Client: The target is the SF3 helicase domain of large T antigen from B-lymphotropic polyomavirus.

Target sequence: NSWDVFQNILQLITTSQPKKRNVLIKGPINSGKTTLASAFMHFFDGKALNINCPADKLSFELGCAIDQFCVLLDDVKGQITLNKHLQPGQGVNNLDNLRDHLDGTIKVNLEKKHVNKRSQIFPPVIMTMNEYLLPPTIGVRFALHLHLKPKAYLKQSLEKS

Starting minibinder: MDLTPEEKKYAEDLQKGMKALIKKIMEAKDEEEKQRYIDELMSIFRELEEFIERVKEERRRRQ

A model of the two together, with the target as the first chain:
């Protein structure tokens, strides 16, 4: 049920075991995926990052993860087929540059405006996306893959907060 | 389903407790201490689930 889903995400993120700490939430428009992710960001005081951005701005977005317990990659854009192309630096194309960030065992260099660069393990990630294709090399870095049902069923289970 | 003000307050207090525990988990420097806070967090989450589900069942039976 949806309570078990919420509990599994909460357990996975708080435990934060290497390679077992990232969550992928897929679902159609109005499936409640953004609502679910927002509830977790509220509890974790986490930060939403926008990786649907040009590659030259990606490092500054990633720097917002400094000192965060958990981060959200919200509404990551992808490709429906291999022949469709996102612009460089958009959505799932940026994920190829984040393999080490998503790994959980490798320190990465993060930089924030007006702050010294920092080398650290990237925090656990919750990622939301519509039903787009995800490269297998990225998909294996998410220990939990959730496919949400249409809004009516899931909304009833999650509206308590 | 709409909660009464009293039911809403109870659920909100549990949620506040969960948020406080998440902060302690983030700040913990000892793995044993961290695990104790995680266990407590999961216990409060279960309590919240049981409360909300009980309220939903009671409303369903009376309607």
């Amino acid at each position: 049920n949806s309570w078990d889903v919420f509990q599994n995400i909460l357990q996975l993120i708080t435990t934060s075991q290497p390679k077992k700490r990232n969550v992928l939430i897929k679902g159609p428009i109005n499936s409640g995926k953004t609502t679910l992710a927002s509830a977790f960001m509220h509890f974790f005081d986490g930060k939403a990052l926008n990786i649907n951005c040009p590659a030259d701005k990606l490092s500054f977005e990633l720097g917002c993860a400094i000192d965060q317990f958990c981060v959200l990659l919200d509404d990551v854009k992808g490709q429906i087929t291999l022949n469709k192309h996102l612009q460089p630096g958009q959505g799932v194309n940026n994920l190829d540059n984040l393999r080490d960030h998503l790994d959980g065992t490798i320190k990465v260099n993060l930089e924030k405006k007006h702050v010294n660069k920092r080398s650290q393990i990237f925090p656990p990630v919750i990622m939301t996306m519509n039903e787009y294709l995800l490269p297998p090399t990225i998909g294996v870095r998410f220990a939990l893959h959730l496919h949400l049902k249409p809004k009516a069923y899931l909304k009833q289970s999650l509206e308590k907060s | 389903m709409d909660l009464t003000p009293e039911e809403k307050k109870y659920a909100e207090d549990l949620q506040k407790g969960m948020k406080a525990l998440i902060k302690k988990i983030m700040e913990a420097k000892d793995e044993e201490e961290k695990q104790r806070y995680i266990d407590e967090l999961m216990s409060i989450f279960r309590e919240l689930e049981e409360f909300i589900e009980r309220v939903k069942e009671e409303r369903r039976r009376r309607q």

Consultant: All structures and binding outcomes here are computational estimates, and none has been measured.

Client: Is the candidate with I22F, in the binder's first helix, predicted to bind more strongly than the starting design?

Consultant: No, far more weakly. I22 rests against the target's aromatic F43, F44 and F69, whereas the F22 candidate has no reliable placement. The larger ring may simply not fit among them.

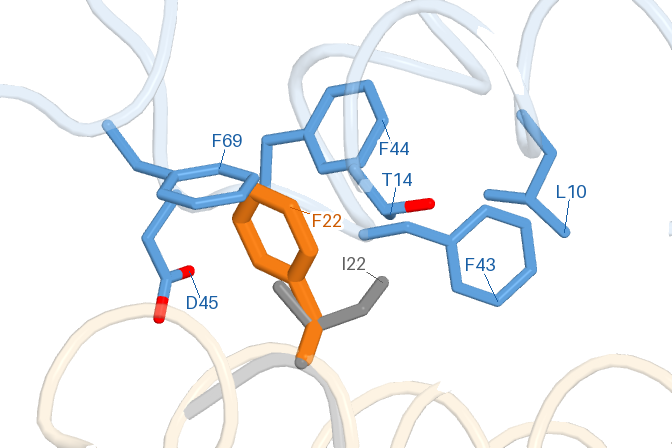
I22F overlaid on the earlier pose near target F43, F44 and F69, with the old side chain gray, the new one orange and target residues blue. These views use one predicted model apiece and draw its polar contacts as dashes; the text counts only contacts that most of the models share.

Client: Would I38V, in the second helix, make predicted binding better or worse?

Consultant: Better. Valine keeps isoleucine's contact with target T14, and binder L41 now reaches T14 too. Trimming a methyl group may let the helix settle more snugly. This candidate becomes the incumbent, the design that further substitutions build on.

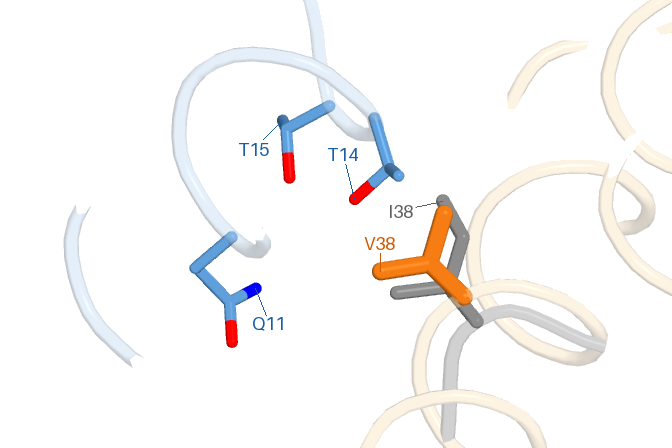
I38V beside target Q11, T14 and T15.

Client: Does predicted binding rise after K19Y, in the first helix?

Consultant: No, it falls sharply. K19 forms a salt bridge with target D45, hydrogen-bonds to the backbone of H42 and touches F43. With tyrosine, no dependable complex emerges, perhaps because a stiff, neutral ring cannot replace a flexible, positive chain.

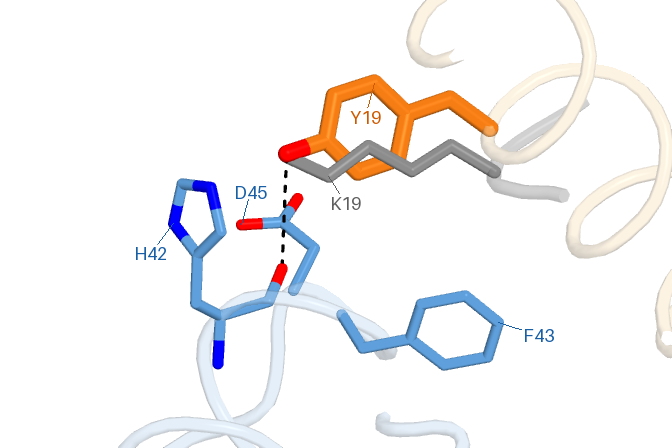
K19Y with target H42, F43 and D45.

Client: What consequence do K19I and E49F, one in each helix, have together?

Consultant: Predicted binding becomes much weaker. Isoleucine cannot make lysine's salt bridge to target D45, and phenylalanine replaces a glutamate lying against target W3. The candidate's position is uncertain, and neither substitution can be blamed individually.

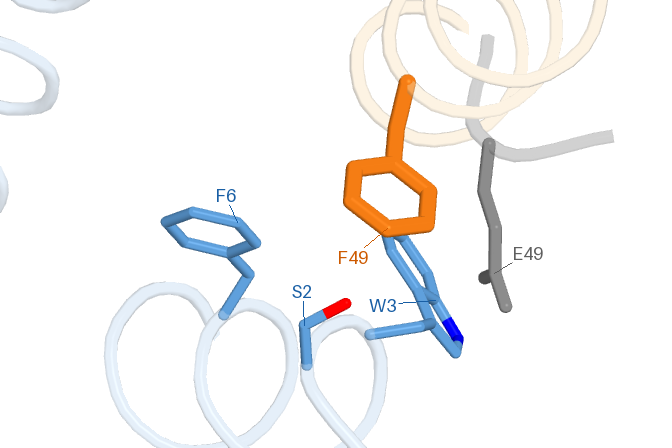
E49F near target S2, W3 and F6.

Client: Tell me whether L41I, in the second helix, affects binding.

Consultant: It seems to: predicted binding improves. Leucine touches target L10 and T14, while isoleucine keeps only L10. Binder K34 gains contact with target T15, but binder I25 loses T14, so the contacts don't clearly explain the gain. L41I joins I38V in the incumbent.

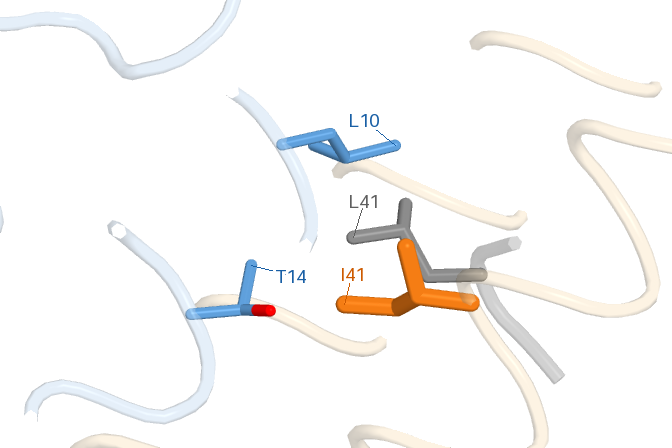
L41I beside target L10 and T14.

Client: Is F45Y, also in the second helix, expected to keep, gain or lose binding?

Consultant: Likely to lose a great deal. Binder F45 nestles among target W3, F6, Q7 and L10; tyrosine retains only W3 and F6. The binder shifts, gaining a hydrogen bond from its Q35 to target Q11 but losing its K34 contacts with T15. The added hydroxyl probably suits this largely nonpolar site poorly.

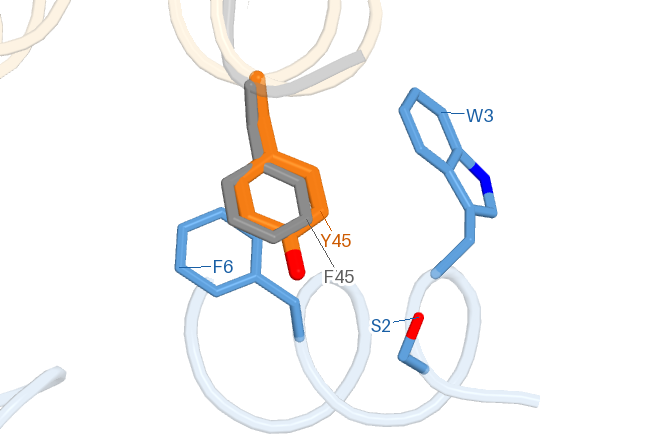
F45Y near target S2, W3 and F6, with the old binder overlaid on the new pose.

Client: Is the candidate with E31M, early in the second helix, a stronger binder than the incumbent?

Consultant: No, it is predicted to be far weaker. E31 only grazes target Q17, yet methionine leaves the binder without a trustworthy placement. So slight a contact doesn't explain so large a loss.

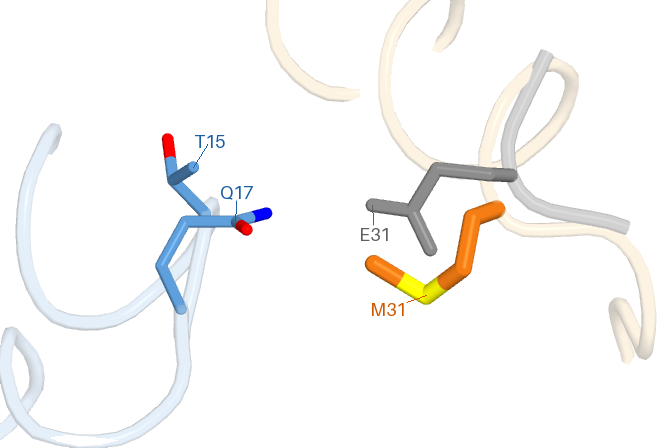
E31M overlaid on the earlier pose near target T15 and Q17.

Client: Would K19V with I22V, both in the first helix, bind better or worse?

Consultant: Much worse, the prediction says, with no convincing arrangement of the complex. Valine at 19 cannot pair with target D45 as lysine does, and valine at 22 shortens the side chain facing target F43, F44 and F69. The lost charge may matter, but the effects aren't separated.

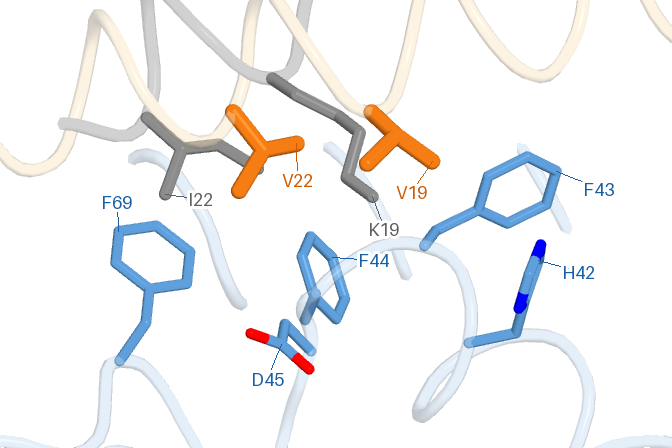
K19V and I22V with target H42, F43, F44, D45 and F69.

Client: Does binding rise after M42N and F45Q in the second helix?

Consultant: No, it is predicted to fall steeply, and the binder cannot be placed with confidence. Its M42 covers target Q7, L10 and Q11, while its F45 covers W3, F6, Q7 and L10. Two polar amides are presumably poor replacements for that hydrophobic surface.

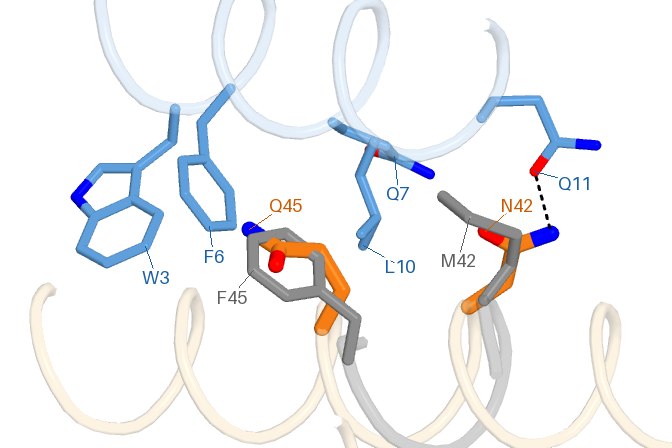
M42N and F45Q with target W3, F6, Q7, L10 and Q11.

Client: What consequence do K19R and I22A have for binding?

Consultant: It becomes stronger in the prediction. Arginine trades lysine's salt bridge with target D45 for hydrogen bonds to the backbone of H42 and F43, and leans on F44. Alanine keeps target F44 and F69 but releases F43. Binder Q15 now bonds to the F43 backbone and binder M18 reaches F44, though some contacts elsewhere disappear. The smaller residue may make room for this arrangement, but the credit belongs to the pair. Both enter the incumbent.

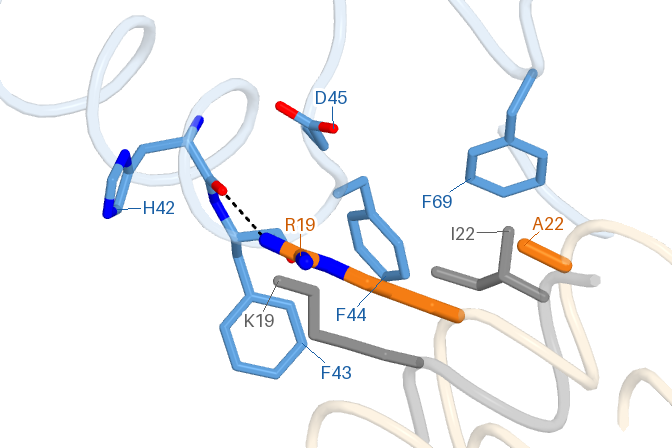
K19R and I22A with target H42, F43, F44, D45 and F69.

Client: Tell me whether R19W with V38T, one in each helix, affects binding.

Consultant: It seems to: predicted binding weakens greatly, and no credible pose remains. Tryptophan is unlikely to reproduce arginine's bonds to the backbone of target H42 and F43, while threonine puts a hydroxyl where valine meets target T14. Either could contribute.

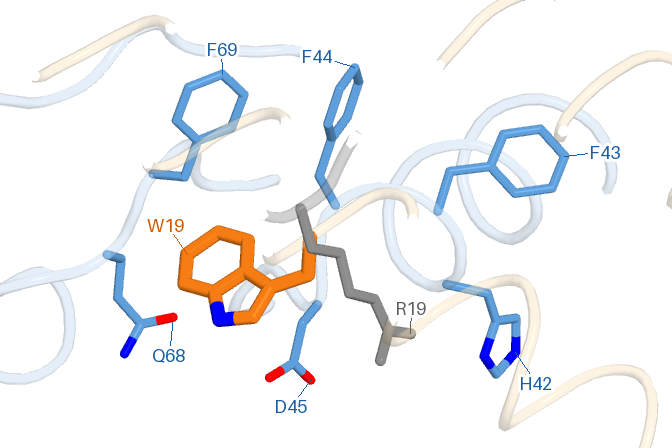
R19W near target H42, F43, F44, D45 and F69.

Client: Is K34H, in the second helix, expected to keep, gain or lose binding?

Consultant: Likely to keep it. Lysine hydrogen-bonds to the backbone of target T15; histidine bonds to that of T14 and rests against T15, while binder E31 loses its bond to target Q17. One hydrogen-bond donor seems to serve about as well as the other. The incumbent keeps K34.

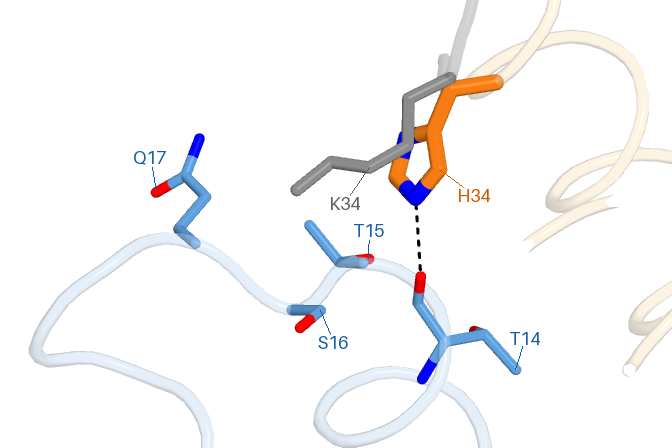
K34H beside target T14, T15, S16 and Q17.

Client: Is the candidate combining G17A, in the first helix, with F45Y a stronger binder than the incumbent?

Consultant: No, it is modelled as far weaker. Binder position 17 makes no lasting target contact as glycine or alanine. Tyrosine again loses target Q7 and L10, and the binder moves, pulling its Q15 off target F43 and its M18 off F44. That resembles the earlier tyrosine result, though this pair alone cannot assign the cause.

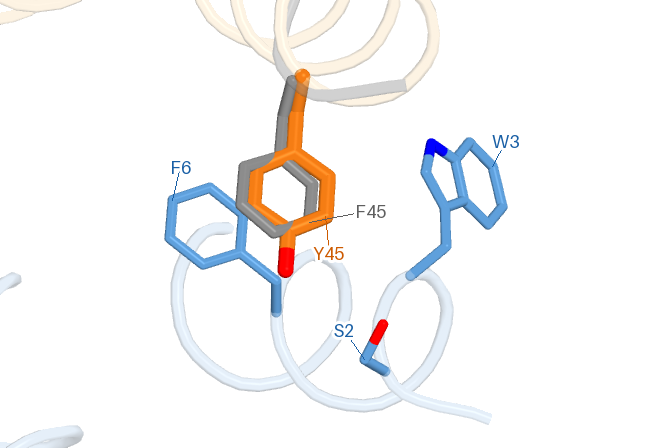
F45Y from the paired candidate near target S2, W3 and F6, with the old binder overlaid on the new pose.

Client: Would F45Y alone bind better or worse than this incumbent?

Consultant: Far worse, by prediction. The ring again keeps only target W3 and F6, and the same first-helix contacts go, although binder R19 gains a salt bridge with target D45. Tyrosine therefore suffices for a large loss without G17A.

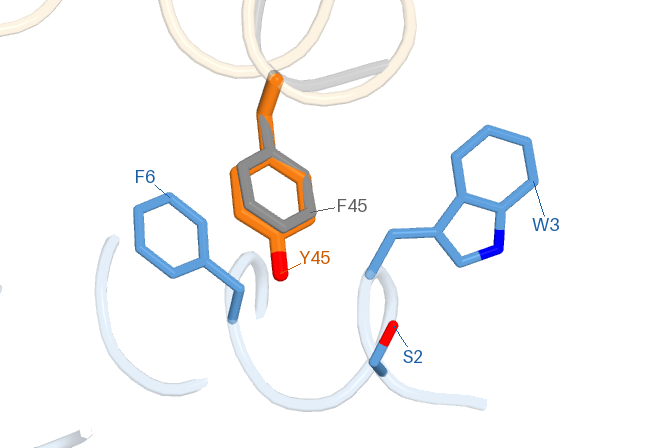
F45Y alone near target S2, W3 and F6, with the old binder overlaid on the new pose.

Client: Does binding rise after R19N?

Consultant: No, it is computed to fall. Asparagine still touches target F44 and hydrogen-bonds to D45, but arginine's bonds to the H42 and F43 backbone vanish, as does binder Q15's bond to F43. Packing gained elsewhere apparently doesn't compensate. A short, neutral amide may preserve only part of arginine's role.

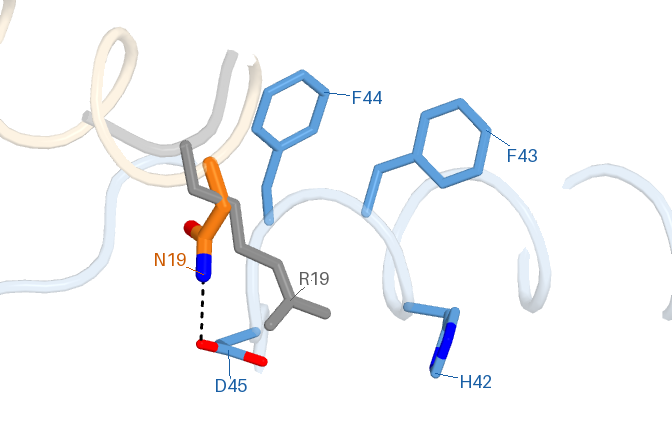
R19N with target H42, F43, F44 and D45.

Client: What consequence do R19E and M42V have together?

Consultant: Predicted binding becomes weaker, and the binder shifts. Glutamate hydrogen-bonds to target H42 and touches F43, but replaces a positive charge with a negative one near D45. Valine retains only target Q7, giving up methionine's reach to L10 and Q11. Either change could be costly.

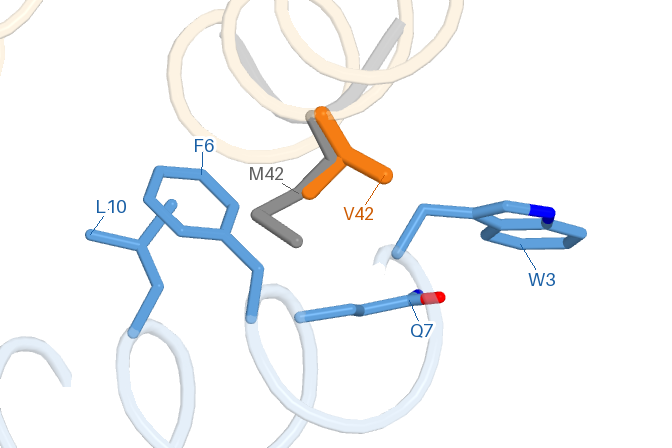
M42V near target W3, F6, Q7 and L10, with the old binder overlaid on the new pose.

Client: Tell me whether M42Y affects binding.

Consultant: It seems to: predicted binding weakens greatly. Tyrosine keeps target L10 and Q11 but loses Q7, and binder Q15 loses its bond to the target F43 backbone. Other contacts appear, so the size of the drop isn't fully explained. Flexible methionine may follow this surface better than a rigid ring.

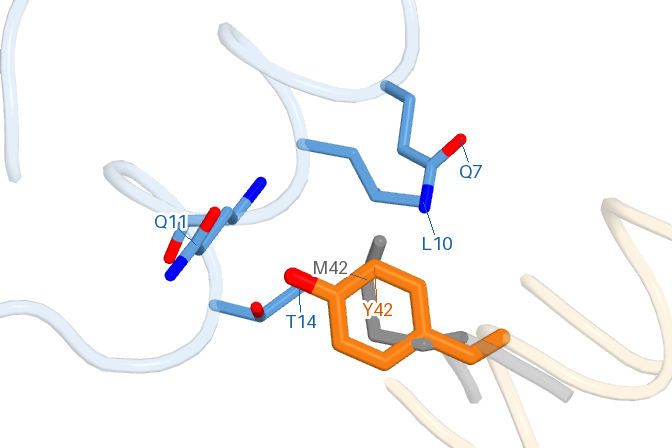
M42Y beside target Q7, L10, Q11 and T14.

Client: Which design is best overall?

Consultant: The one carrying K19R, I22A, I38V and L41I. It is predicted to bind far better than the start, with a confidently modelled interface.

Final sequence: MDLTPEEKKYAEDLQKGMRALAKKIMEAKDEEEKQRYVDEIMSIFRELEEFIERVKEERRRRQ

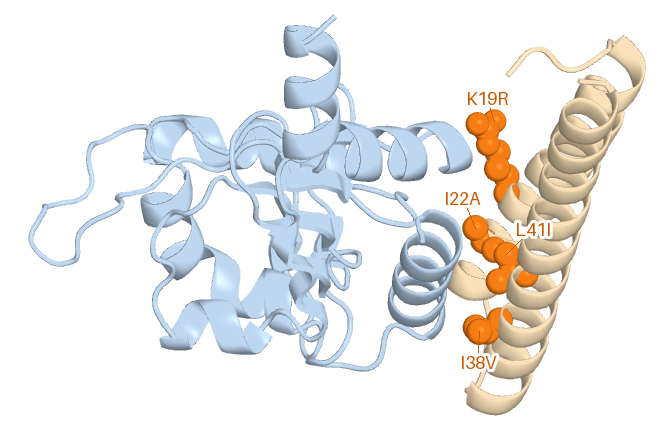
The final complex, with the target pale blue, the binder pale orange and side chains that differ from the start as orange spheres.

Client: What does this target want from a binder?

Consultant: The predictions favor covering two regions. Along the target helix from W3 to T15, they favor phenylalanine at binder position 45, long, flexible methionine at 42, and the branched hydrophobic residues valine at 38 and isoleucine at 41. Binder E49, I52 and E53 surround target W3. At the other end, position 34 accepts lysine or histidine as a backbone hydrogen-bond donor.

Around target H42 to D45 and F69, they favor a long, positive side chain at binder position 19, best as arginine paired with small alanine at 22, supported by binder Q15, M18 and M26.

They disfavor phenylalanine at 22, tyrosine at 19, 42 or 45, asparagine at 19 and, for unclear reasons, methionine at 31. Hydrophobic or acidic replacements at 19 and polar amides at 42 and 45 also fare poorly, though that evidence comes from paired substitutions.